# Nanobody substitutions against a STAS-like domain

The nanobody covers a patch of helices and an adjoining strand on a STAS-like domain-containing protein from Comamonadaceae. This surface mixes hydrophobic side chains, charged residues and exposed backbone. All structures and binding effects described here are computed, and only experiments could confirm them.

Target sequence: MMSLTQLSLHQLALGPSGQGSALGSRARAVGLRRQVEAALEEGSKVVLDFDGVQATQSFVDELIGVVVLERGPDVLRQVSFKRCSTDMKAIVSFVVSDRAKQHLASLA

Starting nanobody: QVQLQESGGGLVQAGGSLRLSCAASGTGLFTLIMGWYRQAPGKEREFVAAIRFSGSTAYADSVKGRFTISRDNAKNTVYLQMNSLKPEDTAVYYCAVEAYLFSVSRYERYWGQGTQVTVSS

Predicted complex (target, then binder):
């Protein structure tokens, strides 16, 4: 039985004080990536909920791009990207595709 | 929406060759696995071959050594080179694509319409 882990990126990006911080920081994305990685290792499906989020390419890359680079694009069987704006869909699609190509190159 | 365009089927004599193609298209489409199944009259659809984005392949025992699957990731296109064809290879061949479609946040398997391959003795 596969469990579901849902990460709301809006709430996670606000920090402990509730005051906003830019989602463009790769350092903040590392903490969120650890949660994604833990869920994947448990065999959970992961939902990344982008409602209300305007993240940079570098944030998206650190959050999920690194995972695709290290583990390959097969992680898309377990990860979905919900409620993305048109711009966020383009960024996520580009990051995933680019890192999948790099993963393939690393297997050579 | 995902569209699969199959080509390359037809009639061939035993011992001959055919090459099947299947191109997948869709807005925000990432194809993880592409492959082929076949269905002969009166039989269940059976696995033929599959190839992952990484290039890793799998084949049914009945086609190993005779069929070669390959893909062009830039074109989202899978090819099946079928050599040393036998009458028992006669079937409708279906493209199967497992893909993530970012526009609707959905990972699913998609099927082609099928292309007839007929191998005469």
């Amino acid at each position: 039985m596969m469990s579901l882990t849902q990460l709301s990126l809006h709430q996670l990006a606000l920090g402990p004080s509730g005051q906003g911080s830019a989602l463009g920081s790769r350092a903040r994305a590392v903490g969120l990536r650890r949660q994604v990685e833990a869920a994947l290792e448990e065999g959970s499906k992961v939902v990344l909920d982008f409602d209300g989020v305007q993240a940079t390419q570098s944030f998206v890359d650190e959050l999920i791009g690194v995972v695709v680079l290290e583990r390959g694009p097969d992680v898309l069987r377990q990860v979905s990207f919900k409620r993305c704006s048109t711009d966020m869909k383009a960024i996520v699609s580009f990051v995933v595709s680019d890192r999948a190509k790099q993963h393939l190159a690393s297997l050579a | 929406q995902v569209q699969l365009q199959e080509s390359g089927g037809g009639l061939v004599q035993a011992g001959g060759s055919l090459r099947l193609s299947c191109a997948a298209s869709g807005t925000g489409l990432f194809t993880l696995i592409m492959g082929w199944y076949r269905q002969a009259p009166g039989k269940e659809r059976e696995f033929v071959a599959a190839i992952r984005f990484s290039g890793s392949t799998a084949y049914a025992d009945s086609v190993k050594g005779r069929f070669t699957i390959s893909r062009d990731n830039a074109k989202n296109t899978v090819y099946l080179q079928m050599n040393s064809l036998k009458p028992e290879d006669t079937a409708v061949y279906y493209c199967a694509v497992e893909a993530y479609l970012f526009s609707v946040s959905r990972y699913e398997r998609y099927w082609g319409q099928g292309t007839q391959v007929t191998v005469s003795s």

Numbering runs sequentially along each chain, without an antibody scheme. Every substitution is in the nanobody, and each design is compared with the parent sequence, meaning the best so far.

## F53→Y / L101→D

With F53→Y in CDR2 and L101→D in CDR3, predicted binding is stronger. The tyrosine keeps the ring's contacts with target P73 and A100 and trades K101 for L104, while binder position 101 has no lasting contact either way. Binder F30 gains target V96 as F102 loses it, and binder S103 loses its backbone hydrogen bond to target K89. Neither substitution can be credited alone, and both carry forward.

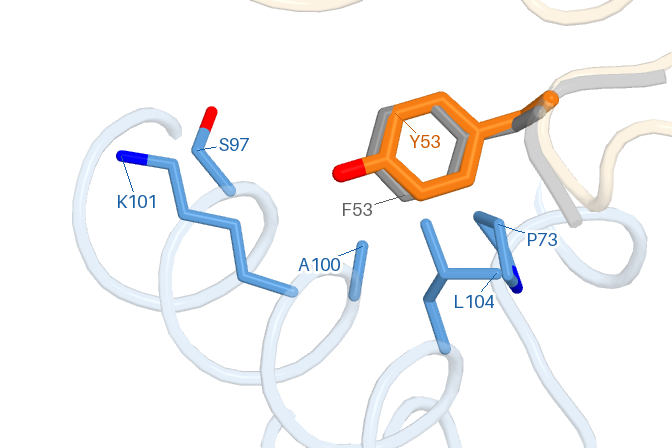
F53→Y beside target P73, A100, K101 and L104, with the old side chain gray, the new one orange and target residues blue. Only one of the repeated predictions is pictured each time, with dashes for its possible hydrogen bonds; the text goes by what most predictions agree on, which may be fewer bonds.

## Y53→N / Y100→R

The modelled interface deteriorates sharply with Y53→N and, in CDR3, Y100→R. No reliable bound arrangement emerges. In the parent, Y100 lies against target L76, S80 and F81 and hydrogen-bonds to the F81 backbone. Exchanging both aromatic rings for polar groups probably removes too much hydrophobic cover.

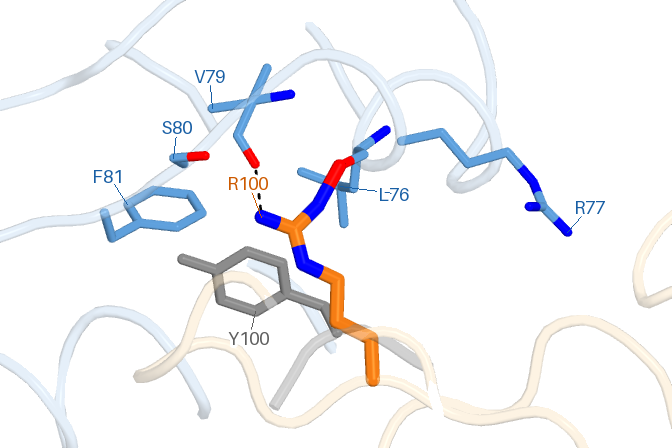
Y100→R near target L76, R77, S80 and F81.

## R52→Y / Y53→F

The CDR2 pair R52→Y / Y53→F is strongly disfavored by the calculation. Binder R52 forms a salt bridge with target D74, despite sitting near the like-charged R77, whereas tyrosine finds no stable partner. F53 holds target A100 and L104 but loses P73. Either loss could contribute.

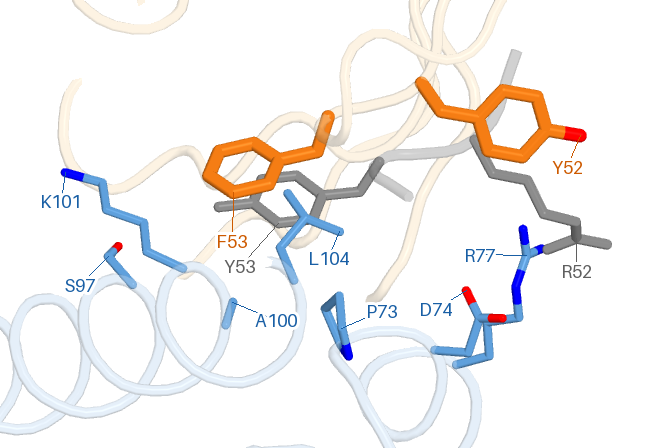
R52→Y and Y53→F with target P73, D74, R77, A100 and L104.

## S54→D / Y107→A

Predicted binding is essentially unchanged by S54→D in CDR2 and Y107→A in CDR3. The aspartate rests against target L107, which serine only grazes. Alanine gives up the tyrosine's packing against target R77, and binder E98 now contacts that arginine, perhaps compensating. The parent sequence stays.

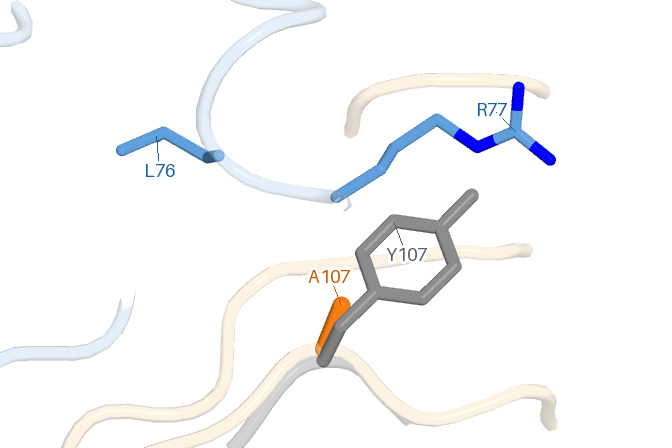
Y107→A near target L76 and R77.

## R52→K / S103→H

The design carrying R52→K / S103→H is predicted to bind far more weakly. Lysine keeps the positive charge but only brushes target D74, so charge alone does not seem to preserve the salt bridge. In CDR3, histidine is as marginal against target K89 as serine. Binder F30 also loses target V96.

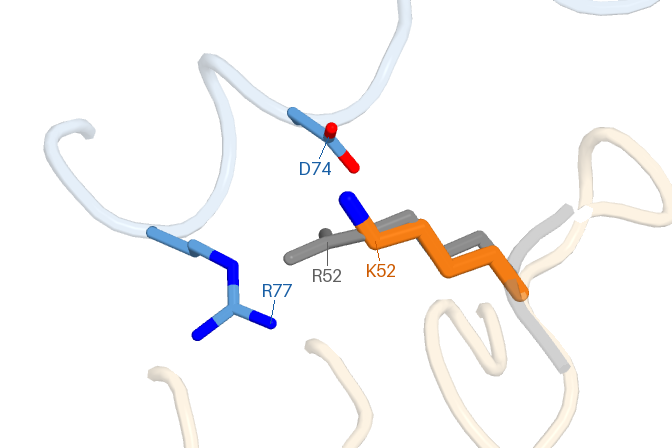
R52→K near target D74 and R77.

## Y53→I / Y107→E

With Y53→I / Y107→E, the modelled interaction gets much weaker, and the binder cannot be placed with confidence. Glutamate might be expected to suit target R77, but no such pairing can be established. Branched isoleucine may be a poor replacement for a flat ring spanning target P73, A100 and L104.

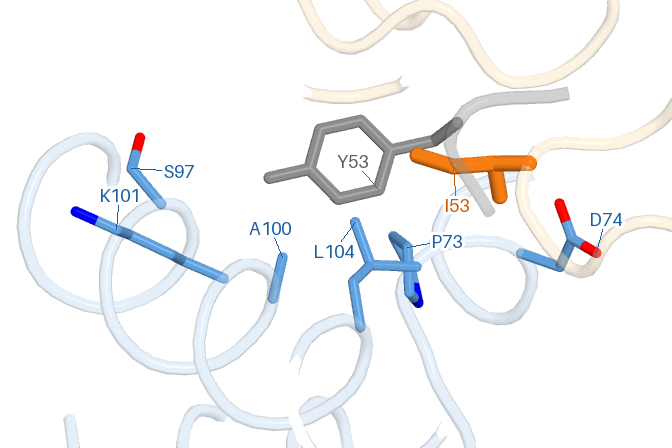
Y53→I with target P73, A100, K101 and L104.

## Y53→F / S54→D

Predicted binding is much weaker for Y53→F / S54→D, again without a dependable docked structure. This is surprising, since F53 is present in the starting nanobody and D54 appears in a design that matches the parent. The tyrosine hydroxyl may matter beside an aspartate, but the contacts offer no explanation.

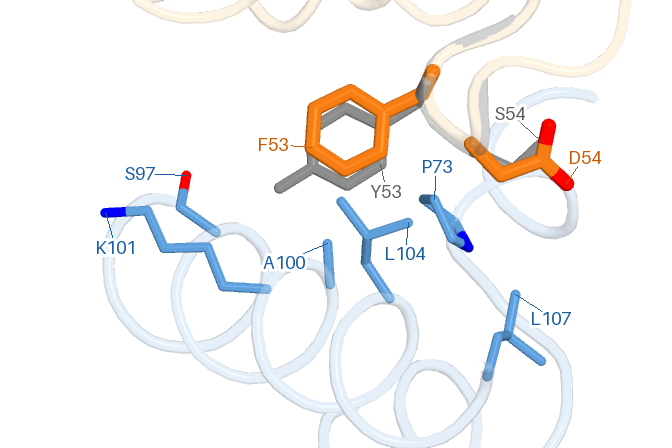
Y53→F and S54→D near target P73, A100, L104 and L107.

## A58→S / Y107→A

The modelled interface improves with A58→S in CDR2 and Y107→A. Position 58 has no sustained target contact as either residue, and A107 only skims target L76 and R77. Binder S105 gains a backbone hydrogen bond to target S80, so removing the bulky ring may let CDR3 settle against the strand. Because Y107→A brings no gain alongside S54→D, it cannot take sole credit. Both substitutions join the parent sequence.

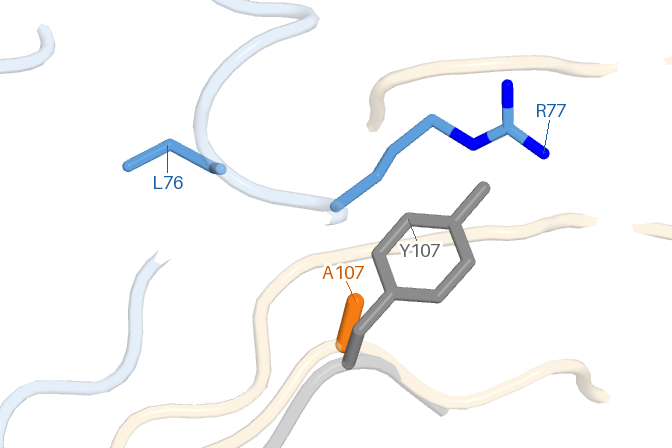
Y107→A beside target L76 and R77.

## R52→N / Y53→I

The calculation heavily disfavors R52→N / Y53→I and yields no trustworthy complex. Short, neutral asparagine cannot form the salt bridge to target D74, and isoleucine removes the neighbouring ring. CDR2 plausibly loses its polar and hydrophobic holds together.

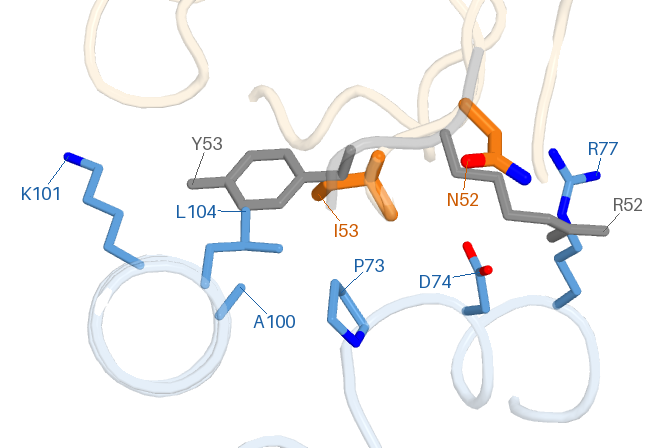
R52→N and Y53→I near target P73, D74, R77, A100 and L104.

## Y53→D / Y100→F

For Y53→D / Y100→F, the modelled interaction gets far weaker. Aspartate keeps target L104 but loses P73 and A100, and brings negative charge close to D74. F100 retains target L76 and F81 but, lacking a hydroxyl, loses the hydrogen bond to the F81 backbone, along with the S80 contact. Binder F30 also leaves target V96 and S97. New contacts from binder F102 and S105 apparently do not compensate.

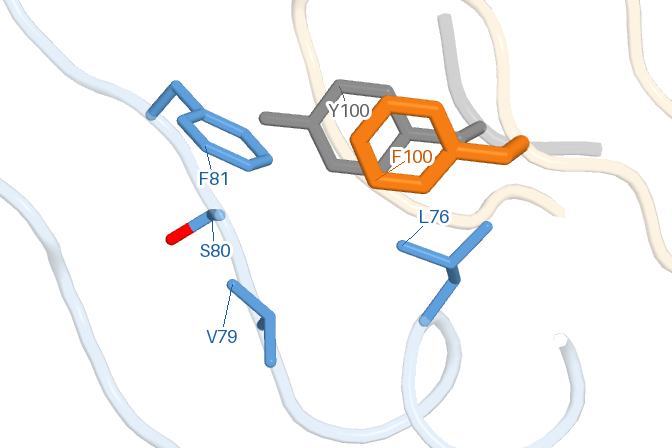
Y100→F with target L76, V79, S80 and F81.

## L32→V / I33→T

Shortening two CDR1 side chains through L32→V / I33→T makes predicted binding much weaker. Valine keeps target L76 but shifts from P73 to the charged D74, a poorer partner for a hydrocarbon. Threonine replaces isoleucine's packing against target R77 with a hydrogen bond, which seemingly does not repay the lost nonpolar contact.

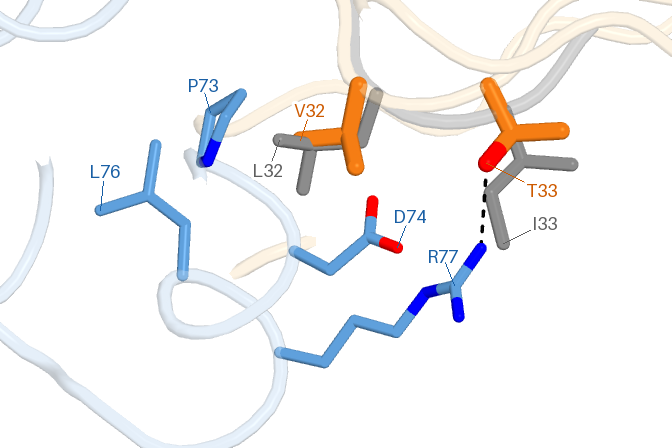
L32→V and I33→T with target P73, D74, L76 and R77.

## S58→D / R109→D

The modelled interface deteriorates greatly with S58→D and the CDR3 substitution R109→D. Neither position holds the target before or after, yet binder R52 loses its bridge to target D74 and binder S105 loses target K82. The added negative charge may disturb the loops indirectly.

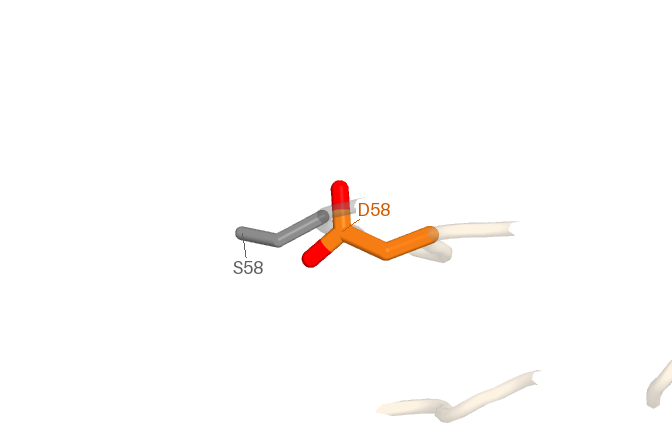
S58→D, with no target residue close enough to be drawn.

## I33→L / F102→L

The nanobody with I33→L / F102→L is predicted to bind much more weakly, with no credible placement on the target. In the parent, I33 leans on target R77, and F102 of CDR3 covers target F81, V92 and S93. Leucine preserves hydrophobicity at both positions, which suggests that shape matters at one or both.

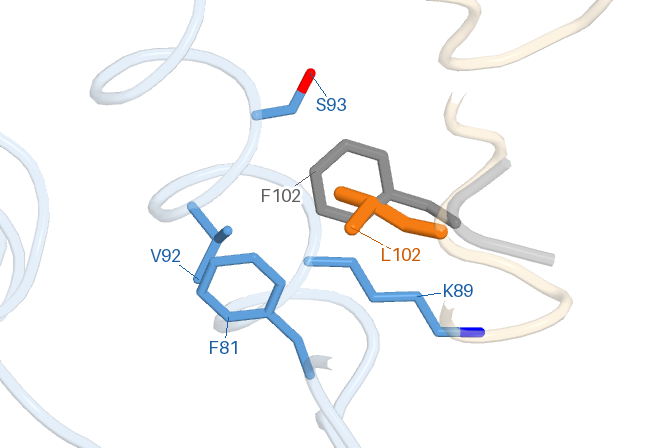
F102→L near target F81, K89, V92 and S93.

## G28→L / I33→K

The CDR1 pair G28→L / I33→K is favored by the calculation. L28 makes no persistent target contact, and K33 has little contact with target R77, against which isoleucine packs. The gains lie elsewhere: binder L29 reaches target F81 and V92, and Y53 hydrogen-bonds to the backbone of target K101. Replacing flexible glycine may reshape the loop. These gains appear to outweigh losing F30's contact with target S97 and the bridge from R52 to target D74. This becomes the parent sequence.

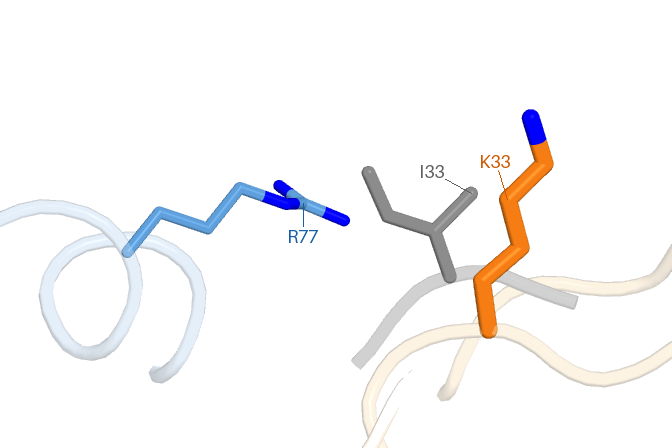
I33→K beside target R77.

## L29→S / Y100→W

Predicted binding is weaker with L29→S in CDR1 and Y100→W. Serine trades leucine's contacts with target F81, V92, S93 and V96 for a hydrogen bond to S93. Tryptophan spreads over target L76, F81, V92 and V96, perhaps partly filling the gap, but forfeits the backbone hydrogen bond to F81. Binder Y53 loses its backbone bond too, and K33 sits near the like-charged target R77. The R52 salt bridge returns without rescuing the design.

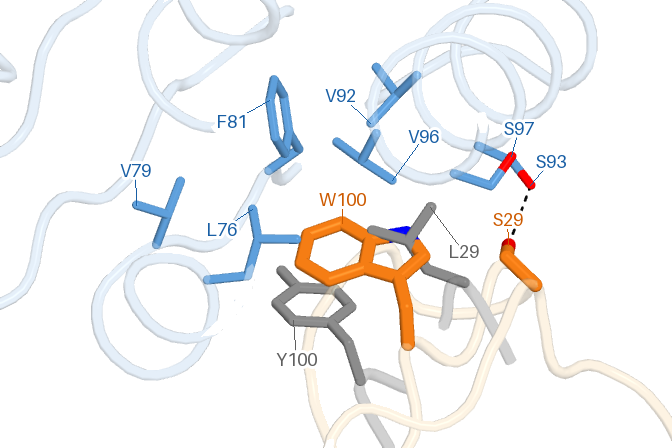
L29→S and Y100→W with target L76, F81, V92, S93 and V96.

## Y53→L / S105→G

The modelled interaction gets much weaker with Y53→L and, in CDR3, S105→G. Leucine keeps target P73 and L104 but loses A100 and the bond to the K101 backbone. Glycine bonds to target F81 through its backbone but gives up serine's contacts with S80 and K82. Binder L29 also loses target F81 and V92, and F30 loses P73, suggesting a wider shift.

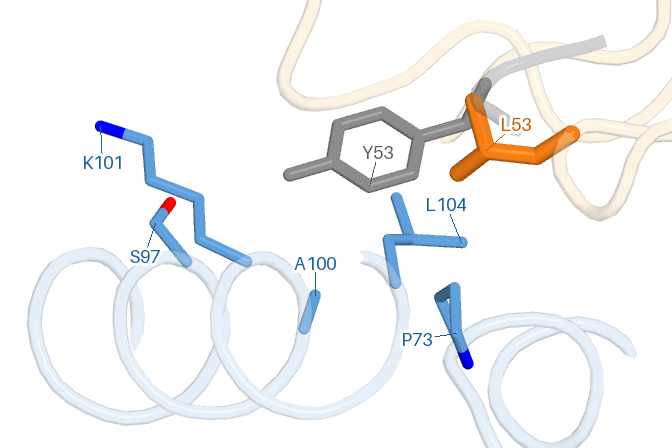
Y53→L near target P73, A100, K101 and L104.

## The final design

The best design combines G28→L / I33→K / F53→Y / A58→S / L101→D / Y107→A. It is predicted to bind far more tightly than the starting nanobody, and its interface is modelled with confidence.

Final nanobody: QVQLQESGGGLVQAGGSLRLSCAASGTLLFTLKMGWYRQAPGKEREFVAAIRYSGSTSYADSVKGRFTISRDNAKNTVYLQMNSLKPEDTAVYYCAVEAYDFSVSRAERYWGQGTQVTVSS

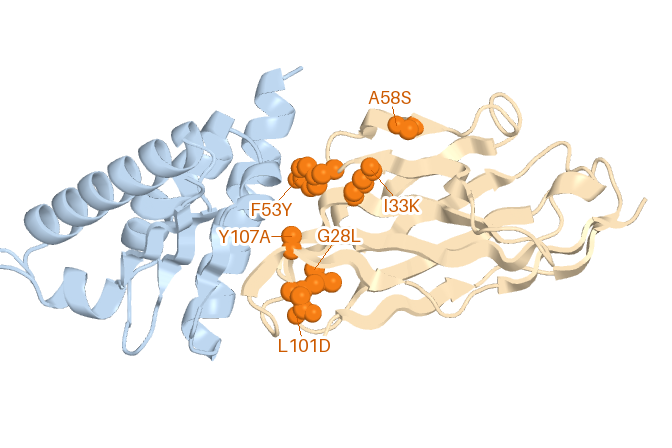
The final complex, with the target pale blue, the binder pale orange and side chains that differ from the start as orange spheres.

## What this target wants

The predictions favor hydrophobic cover across the target's helices. Binder L29 and F102 share the area around target V92, with L29 also reaching F81 and V96, while F30 and L32 cover target P73 and L76. Tyrosine is preferred at binder 53, spanning target P73, A100 and L104 and bonding to the K101 backbone. Every design that replaces it fares much worse in the calculation, although each carries a second substitution.

Along the target strand, the models favor hydrogen-bonding side chains: Y100 and S105 both engage the F81 backbone. Binder E98 forms a salt bridge with target R77, and alanine suffices at binder 107. R52 is worth keeping, since all designs replacing it are disfavored, even though its salt bridge is absent from the final model.

The predictions argue against shrinking the hydrophobic contact residues, placing an acid at binder 53 near target D74, or adding acids at binder 58 and 109 together. Positions with no direct contact still deserve attention, because every favored design changes one.